# Mutating a minibinder against an NlpC/P60 protein

The target is an NlpC/P60 domain-containing protein from Hydrogenovibrio.

Target sequence: MLARLPHFGKLSALLALAALQSLWLAGCASTPPKQVGYPIHHTQSYPKLKTNFANTQAVKKKLLREYSQWKQTPYRYGGETKKGIDCSAFVQTTFKQQFGLILPRTTKQQVTAGHYVPMSKLQPGDVVFFNIGLGVFNSGHHNGIYLGNHHFMHASSSEGVTISSLDNDFWRRHYWTARRIGTSLAQKP

Starting binder sequence: MDLTKDDREIIAEALSMAFAQAKEAGDRDGMREVLRVYGKVFLGDPKASPAVREQYRNMLKEFLAS

The two are predicted to dock like this:
């Protein structure tokens, strides 16, 4: 009877997984991600760092202040300035300027920051991600910052920095996931 | 054969990426062709956002300076 194969295969798989995990986790664990790091090291550079992310009205107000400074800024792949900015740079810039939090530069890196948030639990400040992807180019990841009431601000490639709705067919169809960043370490009571 | 909002989002992203990649590679002919197509698609489109017109002007300035 082959019922004992699961135990034999399980033991081999555990040893292989443990060896791979130990090597990779030990290497990765010794290099903590600085892009989502403590705002404490940068509090002197960011006088707006003391925002309580549980206060969603205060968070929304800061987000709308940033939006007013960037609205209509044209989209630019790889851009980081008022002459052109891309989706992840707009998210990165907003978090740095309003909250003193340094996010990684790319959408692919940002989607691993903080912790997962289901769509039903979205709050102002959550980062929403979309897969617009052509697949072949692996370049179709897009993101923005949730404002509440099904709206998010982002650098749209065709609209520039704008506010769009998660109820819009295009954005709803391409919705992927969301991350909550600001409640990690600095926001614990 | 009007472009939809979805078409504009996808096309604008693809052309912006192509321009950035051509510029990084020093491919001036590639930059010129992307500009030509970008202008053709968006400058004559009455539904195009002012932001894409400004993006076209900025890319043109970069091409001329390169």
């Amino acid at each position: 009877m082959l019922a004992r194969l699961p135990h034999f295969g399980k033991l081999s798989a555990l040893l292989a997984l443990a060896a791979l995990q130990s090597l990779w986790l030990a290497g990765c664990a010794s290099t903590p991600p600085k892009q989502v790091g403590y705002p404490i090291h940068h509090t002197q550079s960011y006088p707006k760092l003391k925002t309580n992310f549980a206060n969603t009205q205060a968070v929304k107000k800061k987000l709308l202040r940033e939006y007013s400074q960037w609205k209509q800024t044209p989209y630019r792949y790889g851009g980081e300035t008022k002459k052109g900015i891309d989706c992840s740079a707009f998210v990165q810039t907003t978090f740095k300027q309003q909250f003193g939090l340094i996010l990684p530069r790319t959408t692919k890196q940002q989607v691993t920051a903080g912790h997962y948030v289901p769509m039903s639990k979205l709050q102002p400040g959550d980062v929403v991600f979309f897969n617009i992807g052509l697949g072949v180019f692996n370049s179709g990841h897009h993101n923005g910052i949730y404002l509440g009431n099904h709206h998010f601000m982002h650098a749209s490639s065709s609209e520039g920095v704008t506010i769009s709705s998660l109820d819009n067919d295009f954005w709803r169809r391409h919705y992927w996931t969301a991350r909550r960043i600001g409640t990690s370490l600095a926001q614990k009571p | 054969m009007d472009l939809t909002k979805d078409d504009r989002e996808i096309i604008a992203e693809a052309l912006s990426m192509a321009f950035a990649q051509a510029k990084e590679a020093g491919d001036r002919d590639g930059m010129r062709e992307v500009l030509r197509v970008y202008g053709k698609v968006f400058l004559g489109d009455p539904k195009a956002s002012p932001a894409v017109r400004e993006q076209y002007r900025n890319m043109l300035k970069e091409f001329l300076a390169s």

All structures here are predicted, and every verdict on binding is computed from their interfaces rather than measured.

1. The first round makes two binder mutations, M17W and Q55R. Met17, on helix 1, rests against target Tyr77 and Ser139, while Gln55, on helix 3, touches target Arg76 and hydrogen-bonds to the Tyr75 backbone. The pair is computed to be favorable and becomes the baseline. Trp17 keeps Tyr77 and trades Ser139 for target Phe137, also bonding to its backbone. Arg55 retains the glutamine's contacts, despite sharing Arg76's charge. The larger aromatic surface may explain the gain, but neither mutation is tested alone.

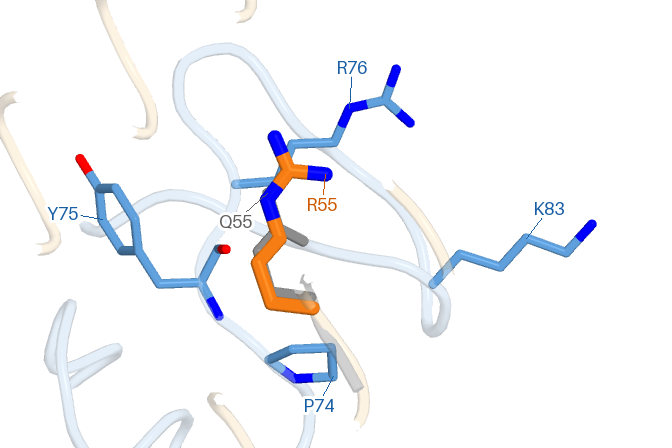
Q55R near target Tyr75 and Arg76, with the old side chain gray, the new one orange and target residues blue. In every panel, a dashed line is a polar contact in that particular model; the text counts only contacts that most of the models share.

2. E9K reverses a charge on helix 1. Binder Glu9 hydrogen-bonds to target Ser156, Ser157 and Ser158 and lies against Phe170 and Trp171. The predicted effect is strongly negative, and the binder can no longer be placed reliably. Lysine probably cannot replace a carboxylate that accepts bonds from hydroxyls and backbone amides.

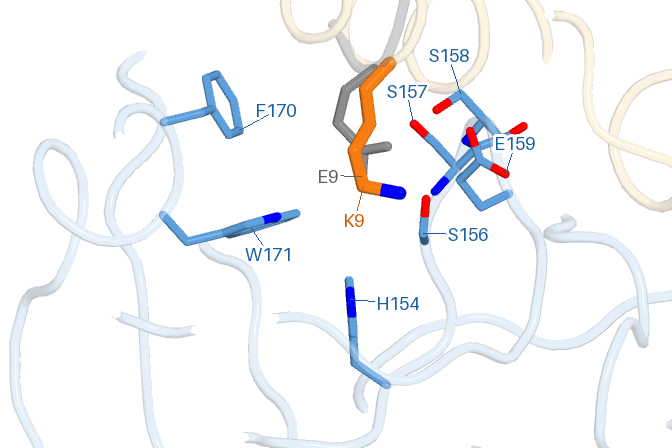
E9K overlaid on the baseline pose, with target Ser156, Ser157 and Ser158.

3. E9N offers the same target serines a shorter, neutral amide. It is predicted to diminish binding sharply, leaving no dependable pose. Polarity alone seems insufficient, perhaps because the site needs glutamate's reach, its charge or both.

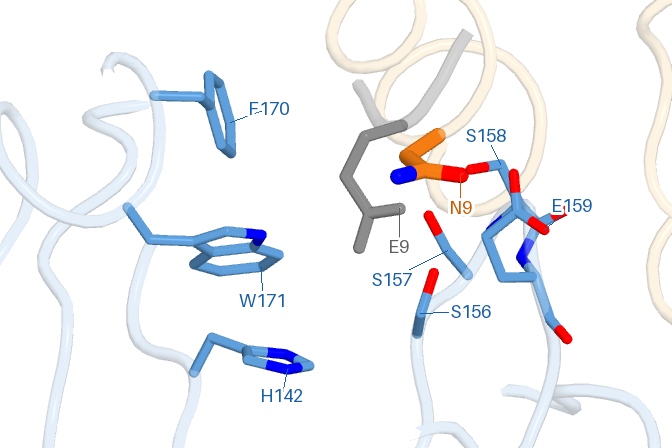
E9N on the baseline pose, beside target Ser156, Ser157 and Trp171.

4. R55I replaces the binder arginine that lies along target Arg76 and bonds to the Tyr75 backbone. The variant underperforms in silico. Ile55 touches only target Pro74. Elsewhere, binder Ser49 loses its bond to the target Ser158 backbone and binder Ala51 leaves Pro74, though binder Glu13 gains a bond to Tyr75. A long hydrogen-bond donor here apparently matters more than separating two positive charges.

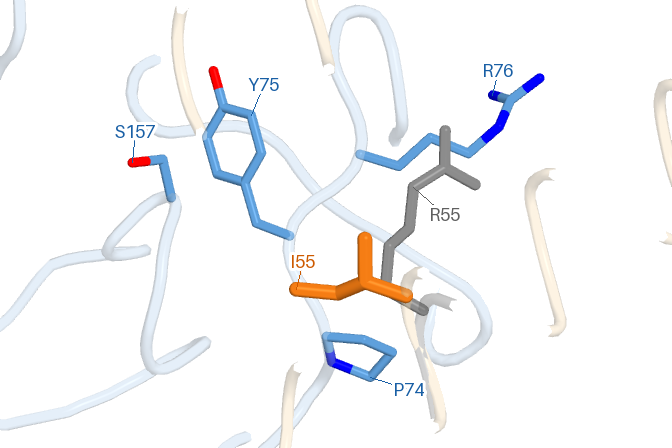
R55I with target Pro74, Tyr75 and Arg76.

5. A14Q enlarges a helix 1 alanine that sits against target Phe137 in the baseline. The mutation is computed to be unfavorable. Gln14 only grazes the ring, the binder shifts, and its Glu13 picks up contact with target Ser157. A small nonpolar side chain may let the helix settle better against Phe137.

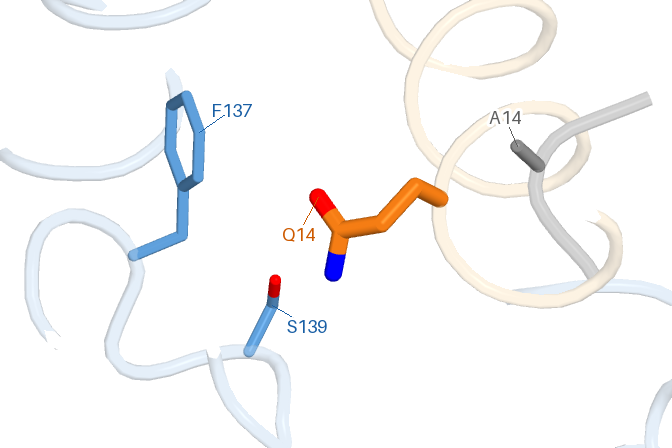
A14Q beside target Phe137 and Ser139.

6. A12P and A14E change two helix 1 alanines, the first touching target Ser157 and Ser158, the second Phe137. Together they are predicted to be very harmful, and the model finds no convincing placement. Proline could distort the helix, and glutamate puts a charge beside an aromatic ring, but their effects cannot be separated.

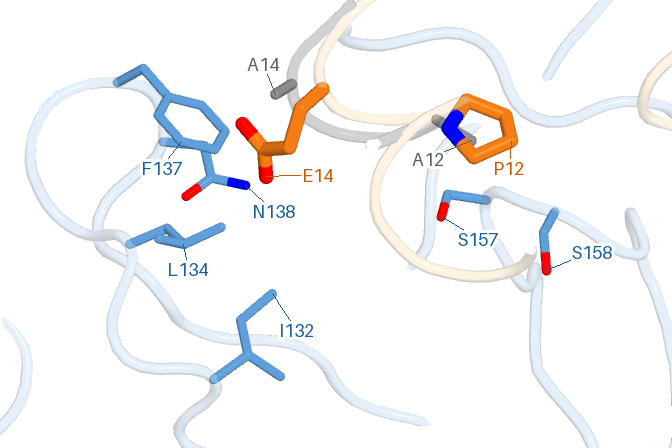
A12P and A14E on the baseline pose, with target Phe137, Ser157 and Ser158.

7. E9M puts methionine where the binder's glutamate meets the target's three serines, Phe170 and Trp171. It underperforms badly in silico, with no trustworthy pose. Methionine has comparable length and could suit the rings, so the missing hydrogen bonds are the likely problem.

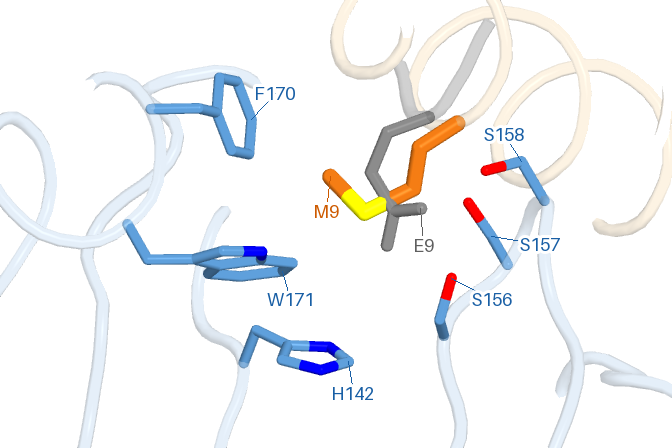
E9M on the baseline pose, near target Ser156, Phe170 and Trp171.

8. This round combines R8T with E9N. Binder Arg8 only brushes target Ser157 and Ser158, to which Glu9 is hydrogen-bonded. The predicted effect is strongly negative, and the binding mode is uncertain. E9N alone already has such an effect, so little can be learned about Thr8.

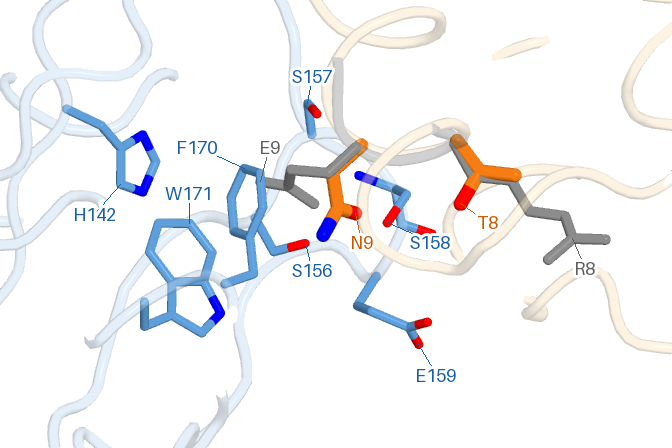
R8T and E9N on the baseline pose, with target Ser157, Ser158 and Glu159.

9. E9D keeps the binder's carboxylate at the target serines but shortens its side chain by one methylene. It is computed to be highly unfavorable, again without a reliable pose. Charge alone is apparently not enough: the acid probably needs glutamate's length to reach its partners from the helix.

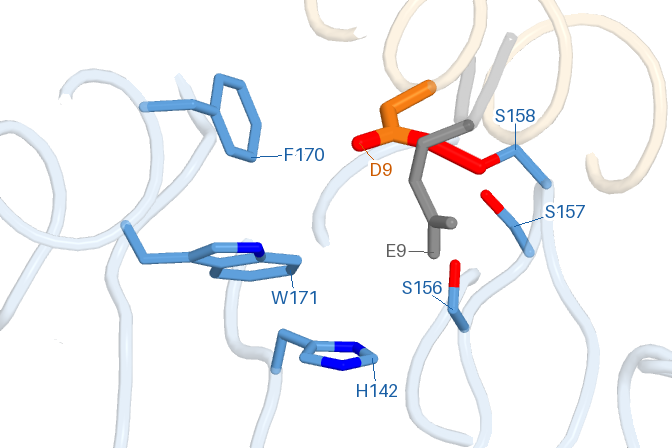
E9D among target Ser156, Ser157 and Ser158.

10. I10H and A12I come next, both on helix 1. Ile10 contacts target Leu134 and Phe170, and Ala12 lies against target Ser157 and Ser158. The pair is predicted to diminish binding greatly, and the new contacts cannot be assigned. Histidine may suit the hydrophobic patch poorly, isoleucine may crowd the serines, or both.

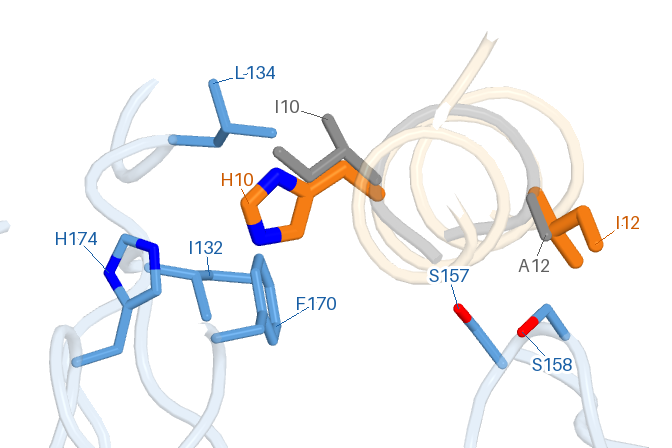
I10H and A12I on the baseline pose, with target Leu134, Ser157 and Phe170.

11. D6I replaces the helix 1 aspartate that touches target Phe170 and forms a salt bridge with Arg173. It is predicted to be very harmful, with the binder's position unresolved. Isoleucine cannot pair with arginine, and any hydrophobic contact it offers Phe170 presumably fails to compensate.

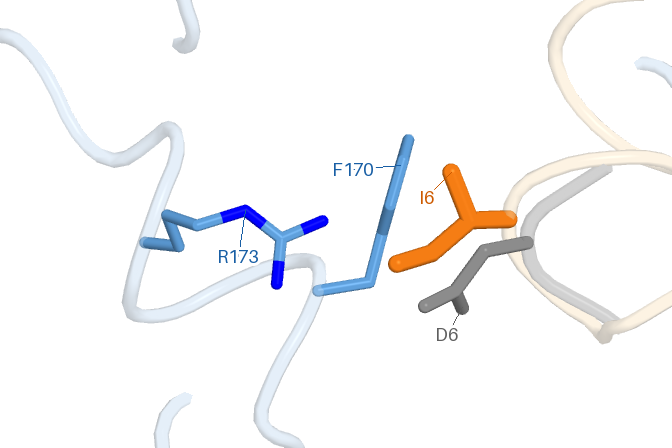
D6I on the baseline pose, beside target Phe170 and Arg173.

12. D6F and E9V exchange two binder acids for hydrophobic residues, one facing target Phe170 and Arg173, the other the serines. The variant underperforms severely in silico and yields no credible pose. That fits the earlier single mutations at both positions, although neither of these substitutions is isolated.

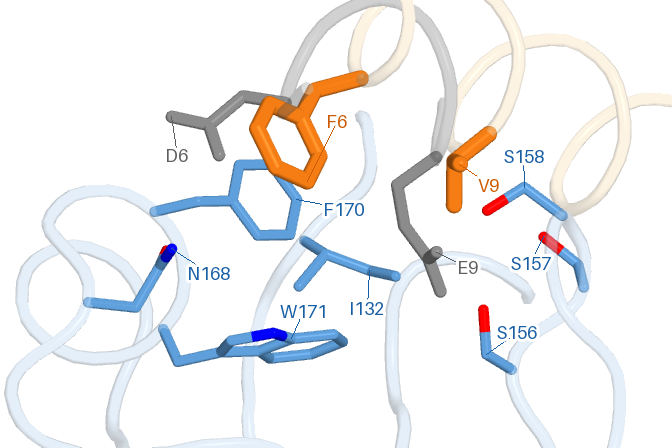
D6F and E9V with target Ser157, Phe170 and Trp171.

13. E13L alters a helix 1 glutamate that touches target Tyr75, hydrogen-bonds to Asn138 and bonds through its own backbone to Ser157. The mutation is predicted to boost binding and joins the baseline. The pose shifts, and Leu13 gives up Asn138, keeps the backbone bond and nestles against target Tyr75, Ser139 and Ser157. Nonpolar packing seems to suit this spot better than a carboxylate, which is costly to shield from water.

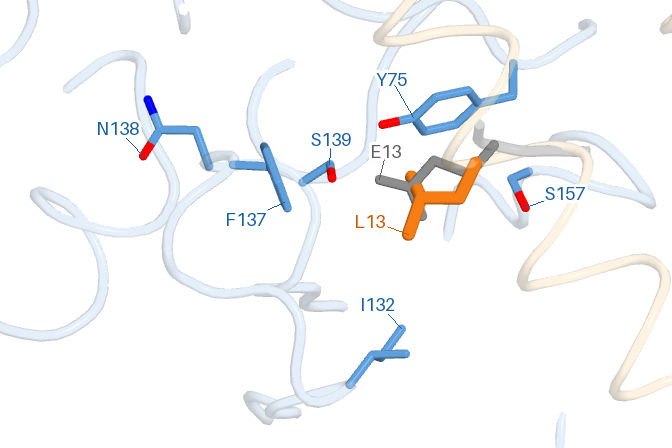
E13L with target Tyr75, Asn138, Ser139 and Ser157.

14. N58Y places a ring on helix 3, where Asn58 hydrogen-bonds to the backbone of target Lys83. It is predicted to be harmless but brings no clear gain, so the baseline keeps asparagine. Tyr58 leans on target Pro74 and Lys83, and that packing may roughly offset the lost bond.

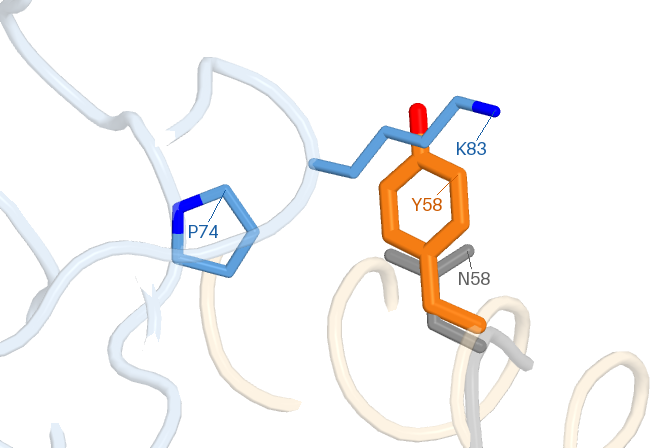
N58Y beside target Pro74 and Lys83.

15. A12S and L13K change adjacent binder residues. Ala12 meets target Ser157 and Ser158, while Leu13 meets target Tyr75, Ser139 and Ser157. The predicted effect is strongly negative, with no well-defined complex. Burying lysine's charge is a plausible cause, but the added hydroxyl at position 12 could also contribute.

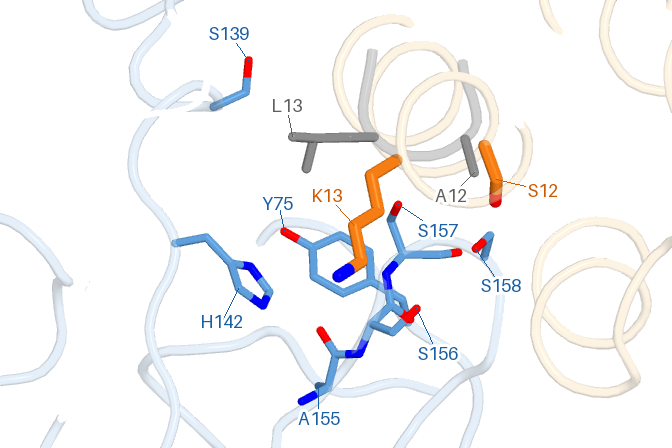
A12S and L13K on the baseline pose, with target Tyr75, Ser139 and Ser157.

16. S16N lengthens a helix 1 residue that touches target Tyr75 and hydrogen-bonds to the Tyr77 backbone. The variant outperforms the baseline in silico and is kept. The pose shifts, and Asn16 stays against Tyr75 but loses the hydrogen bond. These contacts do not explain the gain.

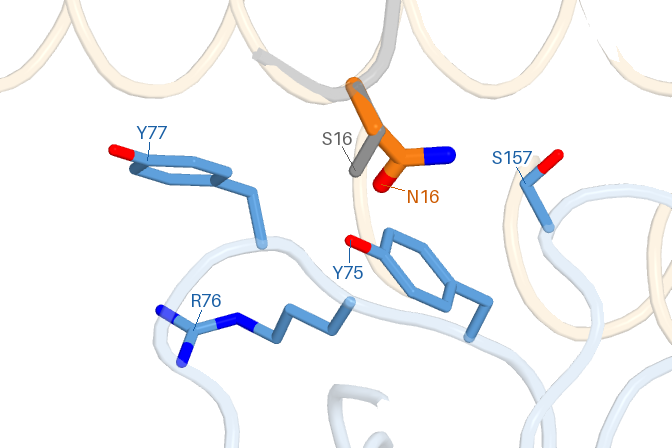
S16N with target Tyr75, Arg76 and Tyr77.

The best design carries M17W, Q55R, E13L and S16N. It far outperforms the starting binder in silico, and its interface is predicted with confidence.

Final binder sequence: MDLTKDDREIIALALNWAFAQAKEAGDRDGMREVLRVYGKVFLGDPKASPAVRERYRNMLKEFLAS

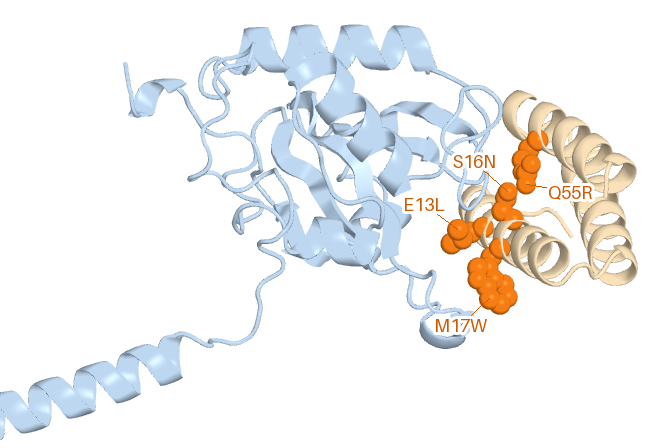
The final complex, with the target pale blue, the binder pale orange and side chains that differ from the start as orange spheres.

The predictions favor a binder anchored by two acids on helix 1. Glu9 bonds to target Ser156, Ser157 and Ser158, and none of the replacements tried, even aspartate, can stand in for it. Asp6 pairs with target Arg173. Along the same helix they favor nonpolar contacts: Leu13 against target Tyr75 and Ser157 and, on evidence from paired mutations only, Ile10 against target Leu134 and Phe170 and Trp17 against target Tyr77 and Phe137. Alanine is preferred at binder position 14 and probably at 12, which is never changed alone, while asparagine is preferred to serine at 16.

On helix 3, the models favor a long polar residue such as Arg55 that can bond to the target's Tyr75 backbone, whereas position 58 accepts asparagine or tyrosine. They argue against removing either anchoring acid or putting isoleucine at 55 and, more tentatively, against bulk at 12 or 14 and charge at 13.